Mutating a nanobody against a 4'-phosphopantetheinyl transferase

The target was a 4'-phosphopantetheinyl transferase superfamily protein from Lactobacillaceae: MIIGIGTDIQEIKRIENILIKYDQLVIGEIYSREEWTSIFNSKTPYLKATILFSMKESVTKAMGTGFRGFKFSDIVVEFGDKINIKILPNNLYEYKHANFHCTFSYSESLVYTTVILERKHA

The starting binder was a nanobody (VHH) of 116 residues: EVQLVESGGGLVQAGGSLRLSCAASGSTFNTLLNGWYRQAPGKQRVVVASIMSSGSIKYSNSVKGRFTISRDNAKNTVYLQMNSLKPEDTAVYYCWLLSRGLNEYWGQGTQVTVSS

Computed backbone of the complex, before any changes:
Amino acid sequence: MIIGIGTDIQEIKRIENILIKYDQLVIGEIYSREEWTSIFNSKTPYLKATILFSMKESVTKAMGTGFRGFKFSDIVVEFGDKINIKILPNNLYEYKHANFHCTFSYSESLVYTTVILERKHA
Amino acid sequence: EVQLVESGGGLVQAGGSLRLSCAASGSTFNTLLNGWYRQAPGKQRVVVASIMSSGSIKYSNSVKGRFTISRDNAKNTVYLQMNSLKPEDTAVYYCWLLSRGLNEYWGQGTQVTVSS
């Protein structure tokens, strides 16, 4: 059963400007240490940072909670065969048995992300 | 969409104190970072103090131990308690806010003048 949907659009240049302007304390509120390392090692670090930020926005919109109860760095986006979402700390128990279906697309200037939150059959 | 309104500036003798306030209209915005910048005559605007939604606080070296930043979430208001004021603290003080959506908002500024 689908219980939420979120979508988001971000300008890559806007995220680039934030990353240049603000220090590690601010950046650590947005990206986990692992995500930040991945951005730093990317051939397209600002594109990757924008995909990650936009994905986190879409996750929060799909959850319907807004910003309440966690930092963006607590929403960990992992890329693999599919995009996996982990929410830290593991005290958001109501989402433990839910699936996040995530995708993104981009142009030279924009990133689009979409997240569908689906509840497993109880 | 967000307006920031500073208050509490004025003229004070060296060694004195002032308390600045900054109220955010539109009250339900998710704040990532809230704080104060200042701009002395002929100089660039520089950070003074900031407070994150997490509660983490940062001060510039020039104000550590003399200034205290705090936030009242119920009133969407950030404060700057300025003690042991020096003539070099003379500046326009700007309230500043970075939202979760990474939008920046600035107040119009309040003058602080510290006389010797």
């Amino acid at each position: 059963m689908i219980i939420g949907i979120g979508t988001d659009i971000q300008e890559i240049k806007r995220i680039e400007n934030i990353l240049i302007k603000y220090d590690q304390l601010v950046i650590g509120e947005i990206y986990s240490r692992e995500e930040w390392t991945s951005i730093f090692n990317s051939k397209t670090p600002y594109l990757k940072a924008t995909i990650l930020f936009s994905m986190k926005e879409s996750v929060t919109k799909a959850m319907g909670t807004g910003f309440r109860g966690f930092k963006f760095s607590d929403i960990v986006v992992e890329f693999g065969d599919k995009i996996n979402i982990k929410i830290l700390p593991n005290n958001l128990y109501e989402y433990k048995h839910a699936n996040f279906h995530c995708t993104f697309s981009y142009s030279e200037s924009l990133v689009y992300t979409t997240v569908i939150l689906e509840r497993k059959h109880a | 969409e967000v307006q920031l309104v500073e208050s509490g500036g004025g003229l004070v003798q060296a060694g004195g104190s002032l308390r600045l306030s900054c109220a955010a209209s539109g009250s339900t915005f998710n704040t990532l970072l809230n704080g104060w910048y200042r701009q002395a005559p002929g100089k660039q605007r520089v950070v003074v103090a900031s407070i994150m939604s997490s509660g983490s606080i940062k001060y510039s070296n020039s104000v550590k131990g003399r200034f205290t930043i705090s936030r009242d979430n119920a009133k969407n208001t950030v404060y700057l308690q300025m003690n042991s004021l020096k003539p070099e603290d003379t500046a326009v003080y700007y309230c500043w806010l970075l939202s979760r959506g990474l939008n920046e908002y600035w107040g119009q500024g309040t003058q602080v003048t510290v006389s010797s």

All structures and outcomes described here were predicted by a model, and none was measured in an experiment. Residues are numbered sequentially along each chain, without an antibody numbering scheme.

The site was largely helical. Target residues I18, Y22, L25, V26 and I30 offered a hydrophobic surface, accompanied by the charges of R14, K21, D23 and E29. Target F53 and E57 and the stretch from F67 to D74 added more aromatic and charged groups. The binder initially laid CDR1 against target Y22, V26, E29 and I30, and CDR2 against D23, L25, V26 and E29, while CDR3 reached from K21 and Y22 to R14, E57 and F67. Each step was compared with the baseline, the best design up to that point.

Step 1 tried M52->F, and binding to the target dropped, per the model. In CDR2, M52 had rested against target L25, V26 and E29. The variant could not be placed with confidence, so its contacts were unknown. A rigid ring may have been too bulky for a space that accepted flexible methionine. The starting design remained the baseline.

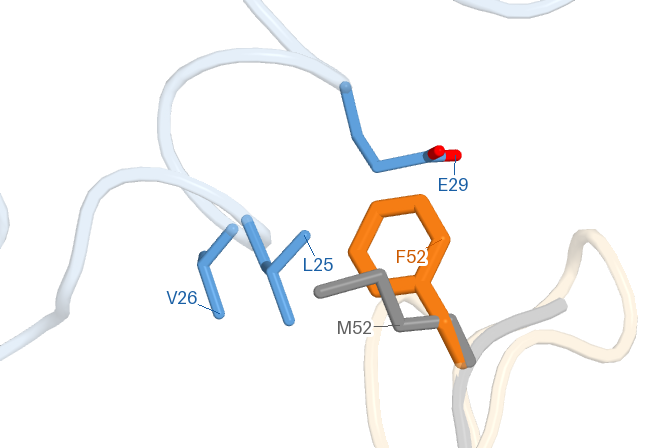
M52->F laid onto the earlier design's pose, with the old side chain gray, the new one orange and target L25, V26 and E29 blue. Here and below, any dashes link polar atoms that lie close in one sampled model; the description keeps to bonds found in a majority of the models.

In step 2, the predicted binding verdict on N30->P + L102->Q was that it worsened. Binder N30 in CDR1 had no consistent contact, whereas L102 in CDR3 lay against target I18 and F53 and hydrogen-bonded through its backbone to R14. No reliable pose emerged. Glutamine may have suited those hydrophobic neighbors poorly, but proline could also have disturbed CDR1.

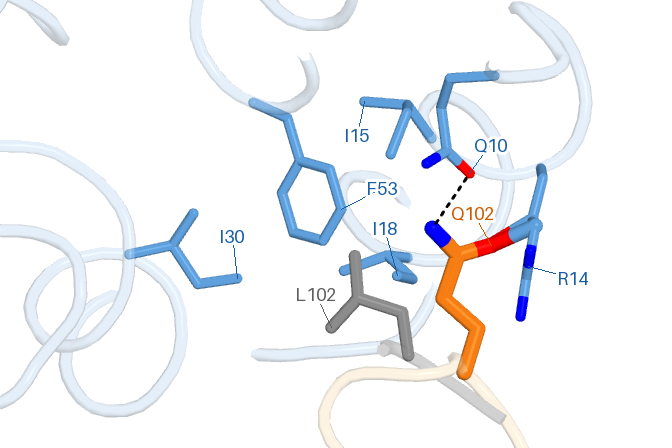
L102->Q with target Q10, R14, I15, I18, I30 and F53.

For S53->K + G101->P in step 3, the model expected binding to fall. Binder S53 in CDR2 had only grazed target E29, while the backbone of G101 in CDR3 hydrogen-bonded to target R14. Proline restricts the backbone and might have prevented that arrangement, although the variant's pose was uncertain and neither mutation was tested alone.

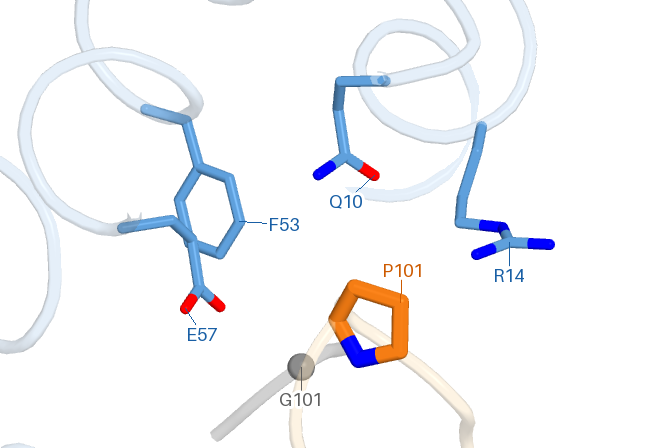
G101->P with target Q10, R14, F53 and E57.

Step 4 made S50->L + M52->T, and the computed call was better. In CDR2, S50 had lacked a steady partner, but L50 reached target L25. The smaller T52 kept contact with target L25 and E29 while giving up V26. Binder L33 also gained target L25, although binder K58 lost its salt bridge to D23. The pair plausibly fitted the hydrophobic surface around L25 more closely, and both mutations entered the baseline.

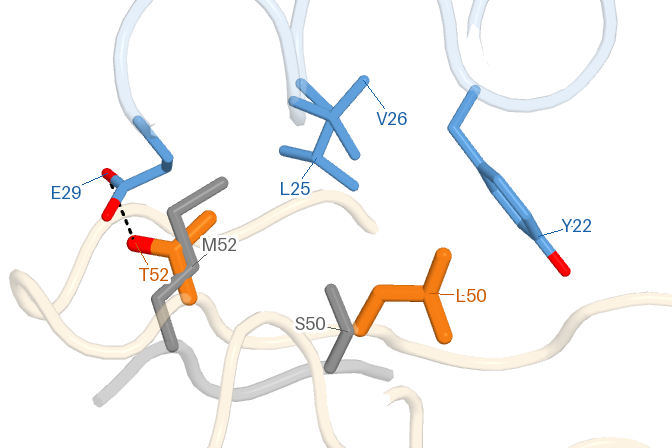
S50->L + M52->T with target Y22, L25, V26 and E29.

From what the model said, K58->Y + L98->F in step 5 likely diminished binding greatly. K58 in CDR2 had leaned on target L25, and L98 in CDR3 on target Y22. Either new ring could have crowded the interface, but without a dependable pose the cause stayed open.

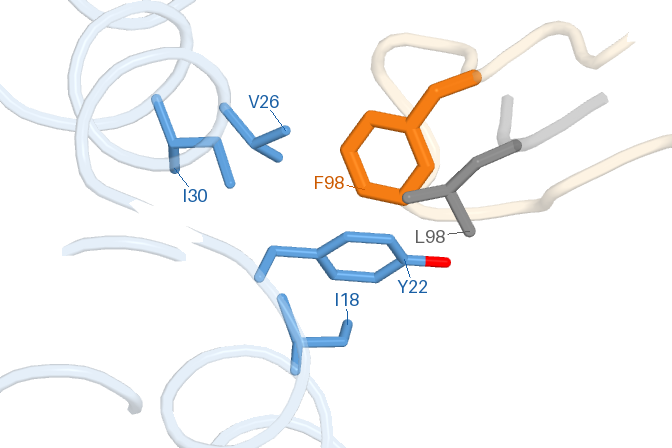
L98->F with target I18, Y22, V26 and I30.

Step 6 tried S54->D + E104->D, and predicted binding rose. The binder shifted on the target. In CDR2, S54 had hydrogen-bonded to target E29, whereas D54 lay against G69, F70 and K71, despite the like charge of target D74 nearby. In CDR3, the shorter D104 preserved the salt bridge to target K21 and the hydrogen bond to Y22, and now packed against that tyrosine too.

Elsewhere, framework Y37 met target Y22, binder L32 exchanged target E29 for F72, and binder L33 exchanged Y22 and L25 for E29. The gain may have come from this broader reseating and could not be assigned to one mutation. Both were carried forward.

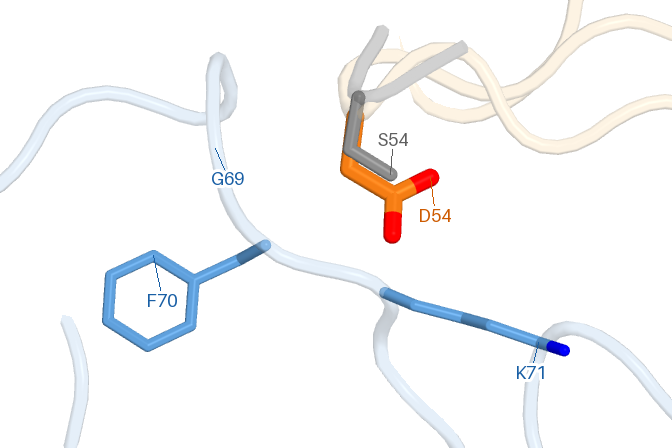
S54->D with target G69, F70 and K71, the old binder laid onto the new pose.

In step 7, the modelled binding verdict on L33->V was that it worsened sharply. Valine in CDR1 still touched target V26 and E29, but the pose moved. Binder L32 lost target I30 and F72, framework V47 lost L25, and binder D54 came near the like charge of E29. Leucine's longer reach apparently helped seat the binder so that other contacts could form.

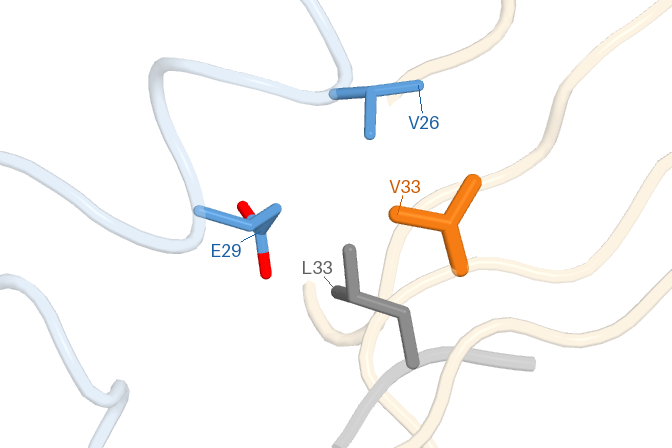
L33->V with target V26 and E29.

For T52->W + R100->Y in step 8, the model expected binding to fall steeply. R100 in CDR3 had formed a salt bridge with target E57 and a hydrogen bond with T60. Tyrosine lost both, lying against F67 and F72 and bonding to the F70 backbone. W52 added a hydrogen bond to its existing partner, target E29, and reached K71, but binder L32, V47 and L50 each lost a hydrophobic contact. The added bulk may have disturbed the surrounding fit.

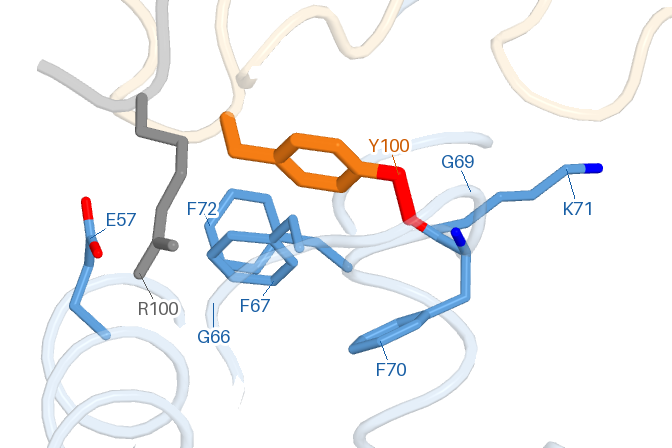
R100->Y with target E57, G66, F67, G69, F70, K71 and F72.

Step 9 made K58->R + D104->E, and the predicted call was worse. R58 retained lysine's packing against target L25 and E29 and added a salt bridge to E29. E104 kept the bonds to target K21 and Y22. These contacts did not explain the decline, and the baseline kept K58 and D104.

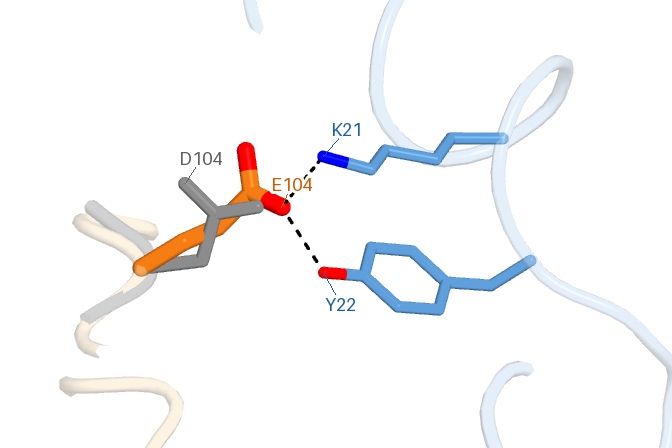
D104->E with target K21 and Y22.

According to the model, S53->W in step 10 likely had little effect on binding. Binder S53 had hydrogen-bonded to the backbone of target F67 and F70. Tryptophan gave up those bonds but stayed against F67, while binder G101 gained a backbone bond to target R14. Losses and gains may have balanced, and the mutation was not kept.

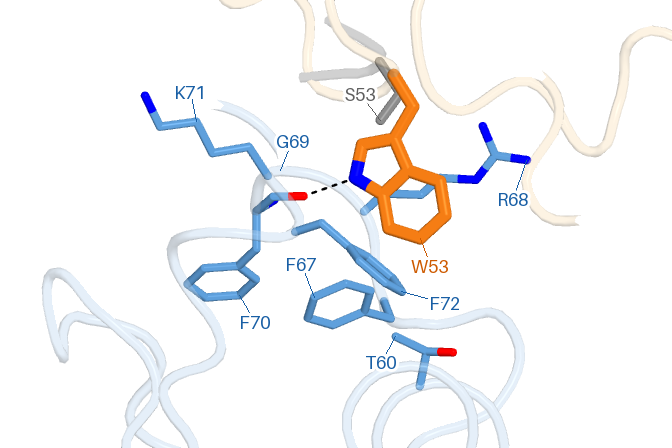
S53->W with target T60 and F67 through F72.

Step 11 tried R100->N + D104->S, and binding dropped heavily, per the model. The short N100 only brushed target F53, E57 and F72, losing arginine's salt bridge to E57. S104 still hydrogen-bonded to target Y22 but had no charge to pair with K21. Removing both CDR3 salt bridges was a likely cause, though their separate costs were unknown.

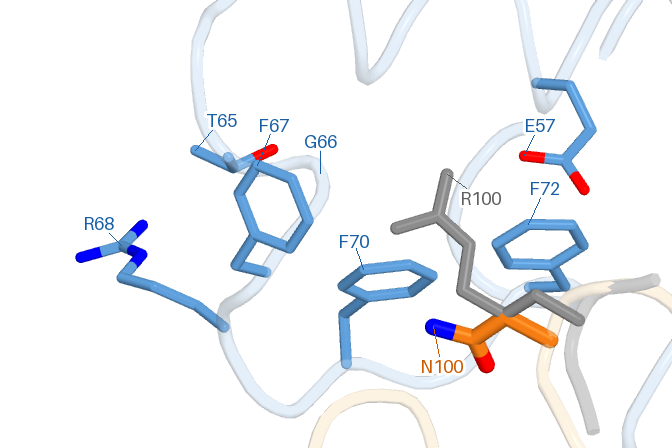
R100->N with target E57, T65, G66, F67, R68, F70 and F72.

In step 12, the computed verdict on T31->Q + D104->N was much weaker binding. T31 in CDR1 had scarcely touched target F67, while D104 had engaged target K21 and Y22. Asparagine resembles aspartate in size but is neutral, which again suggested that the charge mattered. However, the model settled on no clear pose, and Q31 might have contributed.

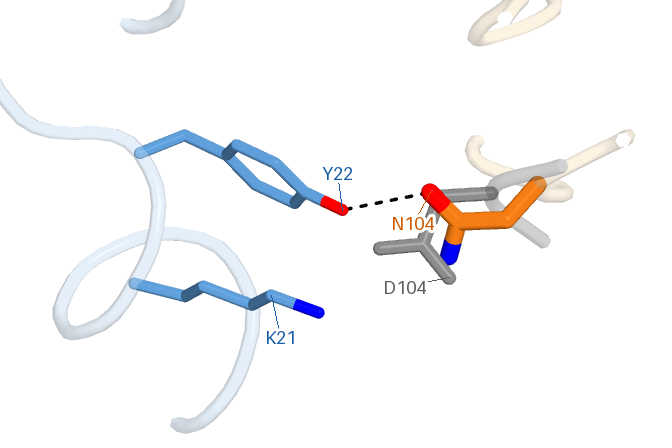
D104->N with target K21 and Y22.

For D54->E + R100->Y in step 13, the model expected binding to hold about steady. E54 kept target K71, lost G69 and F70, and approached the like charge of E29. Y100 traded the bonds to target E57 and T60 for aromatic packing against F67 and F72. Arginine therefore seemed replaceable in this setting, pointing toward W52 as the larger problem in step 8. The baseline was unchanged.

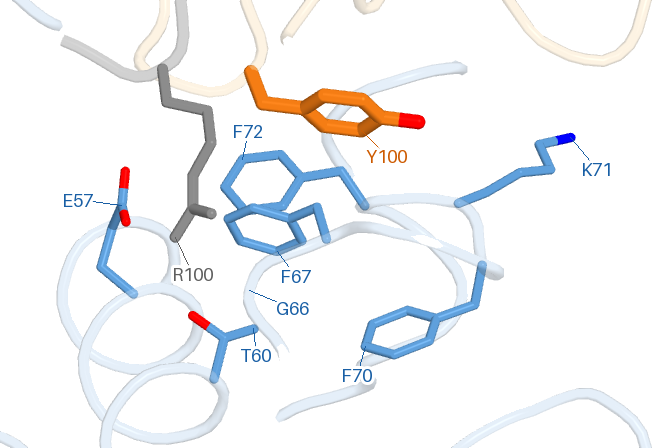
R100->Y with target E57, T60, G66, F67, F70, K71 and F72.

Step 14 made L102->A, and the model's call was better. Leucine had touched target R14, I15, I18 and F53, whereas alanine kept only R14 and F53. Binder L98 now reached target I18, L32 reached target F53, and K58 formed a salt bridge with target E29, although binder N103 lost a hydrogen bond to R14. Trimming the side chain probably let its neighbors settle more favorably. A102 joined the baseline.

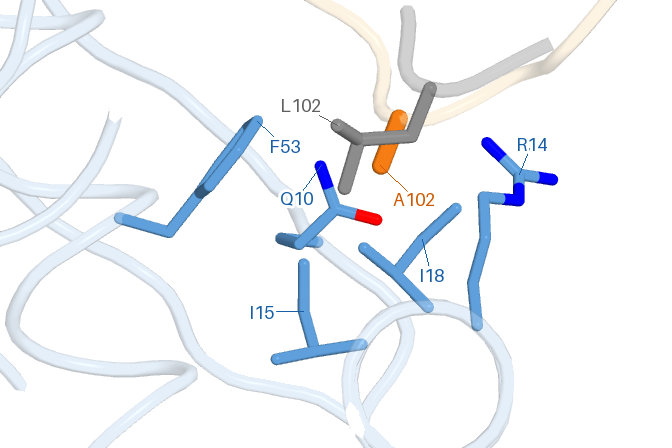
L102->A with target Q10, R14, I15, I18 and F53.

From what the model said, L33->W + S53->R in step 15 likely weakened binding severely. W33 kept target E29 but exchanged V26 for I30. Binder R53 lost serine's hydrogen bond to the target F70 backbone and put a positive charge near target R68. Repulsion, an oversized residue at position 33, or both could have been responsible.

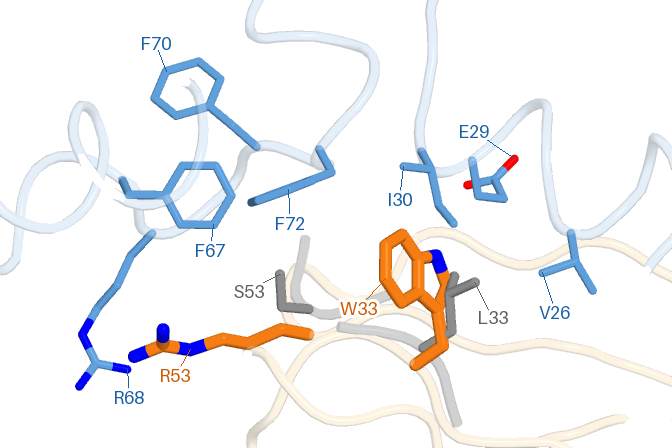
L33->W + S53->R with target V26, E29, I30, F67, R68, F70 and F72.

Step 16 tried K58->R + D104->R, and predicted binding dropped far below the baseline. R104 still lay against target Y22, but the hydrogen bond was gone and the salt bridge with K21 became a meeting of positive charges. R58 kept lysine's contacts while approaching target K71, also positive. The charge reversal at 104 was a plausible cause, though it was not isolated.

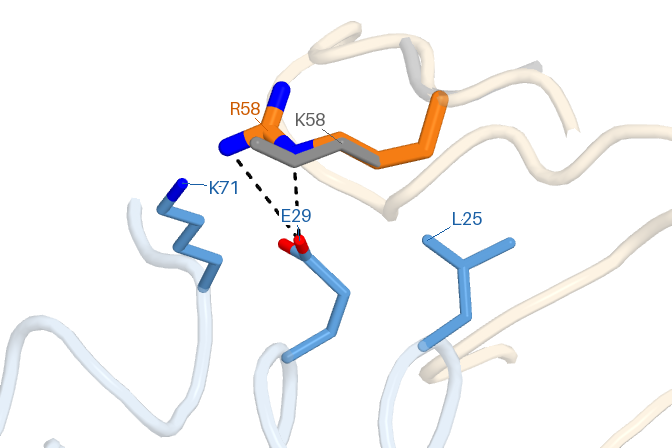
K58->R with target L25, E29 and K71.

In step 17, the predicted binding verdict on D54->T + A102->M was that it worsened. T54 escaped the like charge of target D74 but exchanged K71 for G69. M102 added target I15, I18 and I30 to alanine's contacts. The result fitted a preference for a small residue at 102, although removing the acid beside K71 might also have mattered.

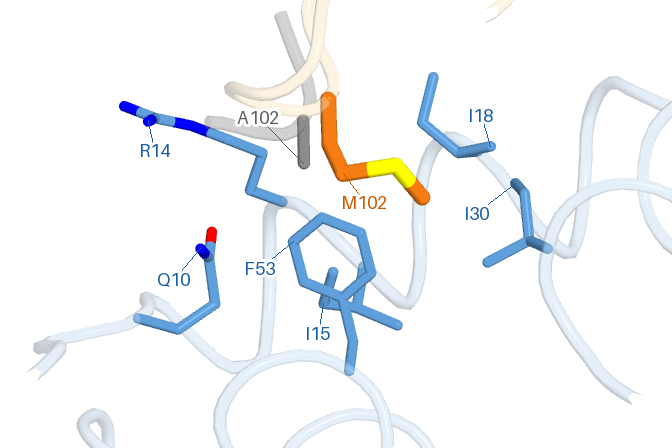
A102->M with target Q10, R14, I15, I18, I30 and F53.

For S99->D in step 18, the model expected binding roughly to hold. Both serine and aspartate at this CDR3 position only skimmed target F53, which probably explained the indifference, even though some neighboring contacts rearranged. The baseline kept serine.

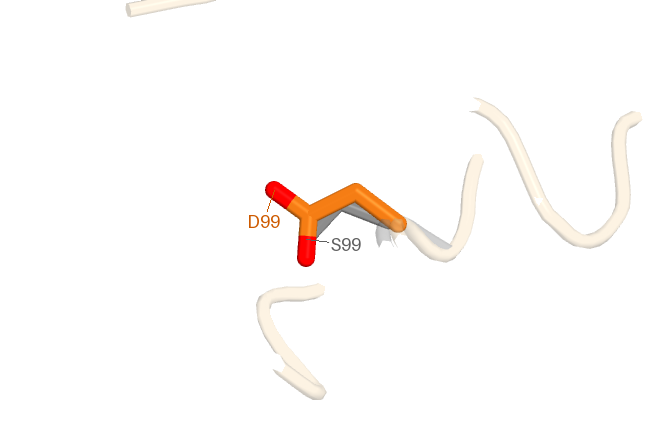
S99->D, with no target residue close enough to be drawn.

Step 19 made T52->E + S53->L, and the computed call was worse. Like threonine, E52 touched target E29 and K71, but its new salt bridge to K71 came with a like charge beside E29. Binder L53 rested on target F67 and lost serine's bond to the F70 backbone. These costs may have outweighed the gains, and neither mutation was kept.

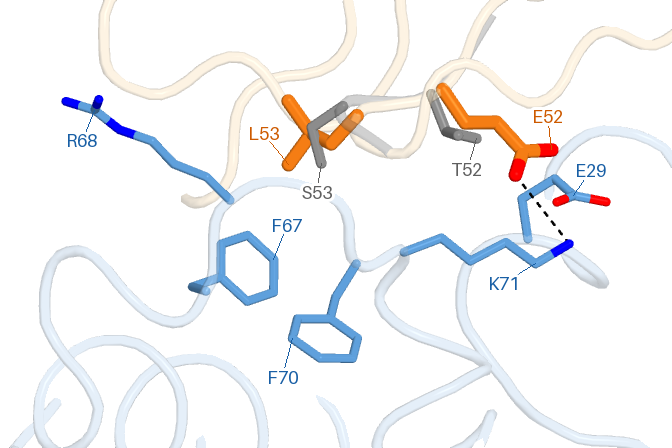
T52->E + S53->L with target E29, F67, R68, F70 and K71.

The best design overall came from step 14 and carried S50->L + M52->T + S54->D + L102->A + E104->D. It was predicted to bind far better than the starting design, with a confidently modelled interface.

Its sequence was: EVQLVESGGGLVQAGGSLRLSCAASGSTFNTLLNGWYRQAPGKQRVVVALITSDGSIKYSNSVKGRFTISRDNAKNTVYLQMNSLKPEDTAVYYCWLLSRGANDYWGQGTQVTVSS

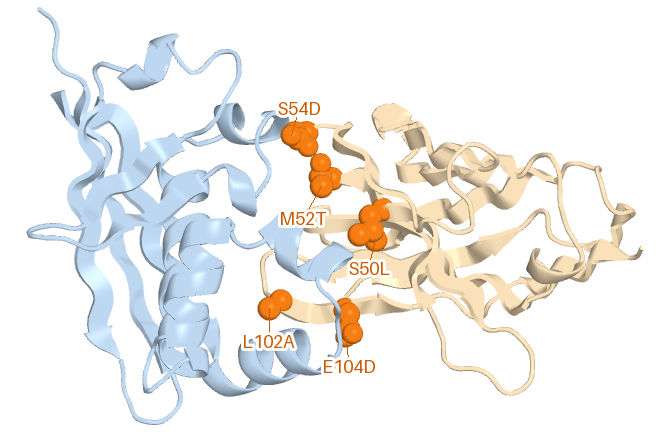
The whole final complex, with the target pale blue, the binder pale orange and the side chains that differ from the start as orange spheres.

The predictions favored a binder that covered the target's hydrophobic surface with side chains of closely matched size. Binder L32 met target I30, F53 and F72, L33 met V26 and E29, L50 met L25 and V26, and L98 met I18. Binder Y37, W96 and W106 gathered around target Y22. Single mutations gave the firmest evidence, favoring leucine over valine at binder position 33 and alanine over leucine at 102. Paired mutations suggested a small, neutral residue such as threonine at 52.

Around this surface, the predictions favored an acid at binder position 104, preferably aspartate, to engage target K21 and Y22. The best design also placed D54 against target F70 and K71, K58 against E29, and R100 against E57, although tyrosine at 100 was tolerated alongside E54. Binder position 53 accepted tryptophan and 99 accepted aspartate, both without gain. The changes to avoid, several seen only in pairs, were aromatic bulk or an acid at 52, shrinking or enlarging L33, a positive charge at 53, replacing K58, phenylalanine at 98, proline at 101, a long side chain at 102, and loss or reversal of the negative charge at 104.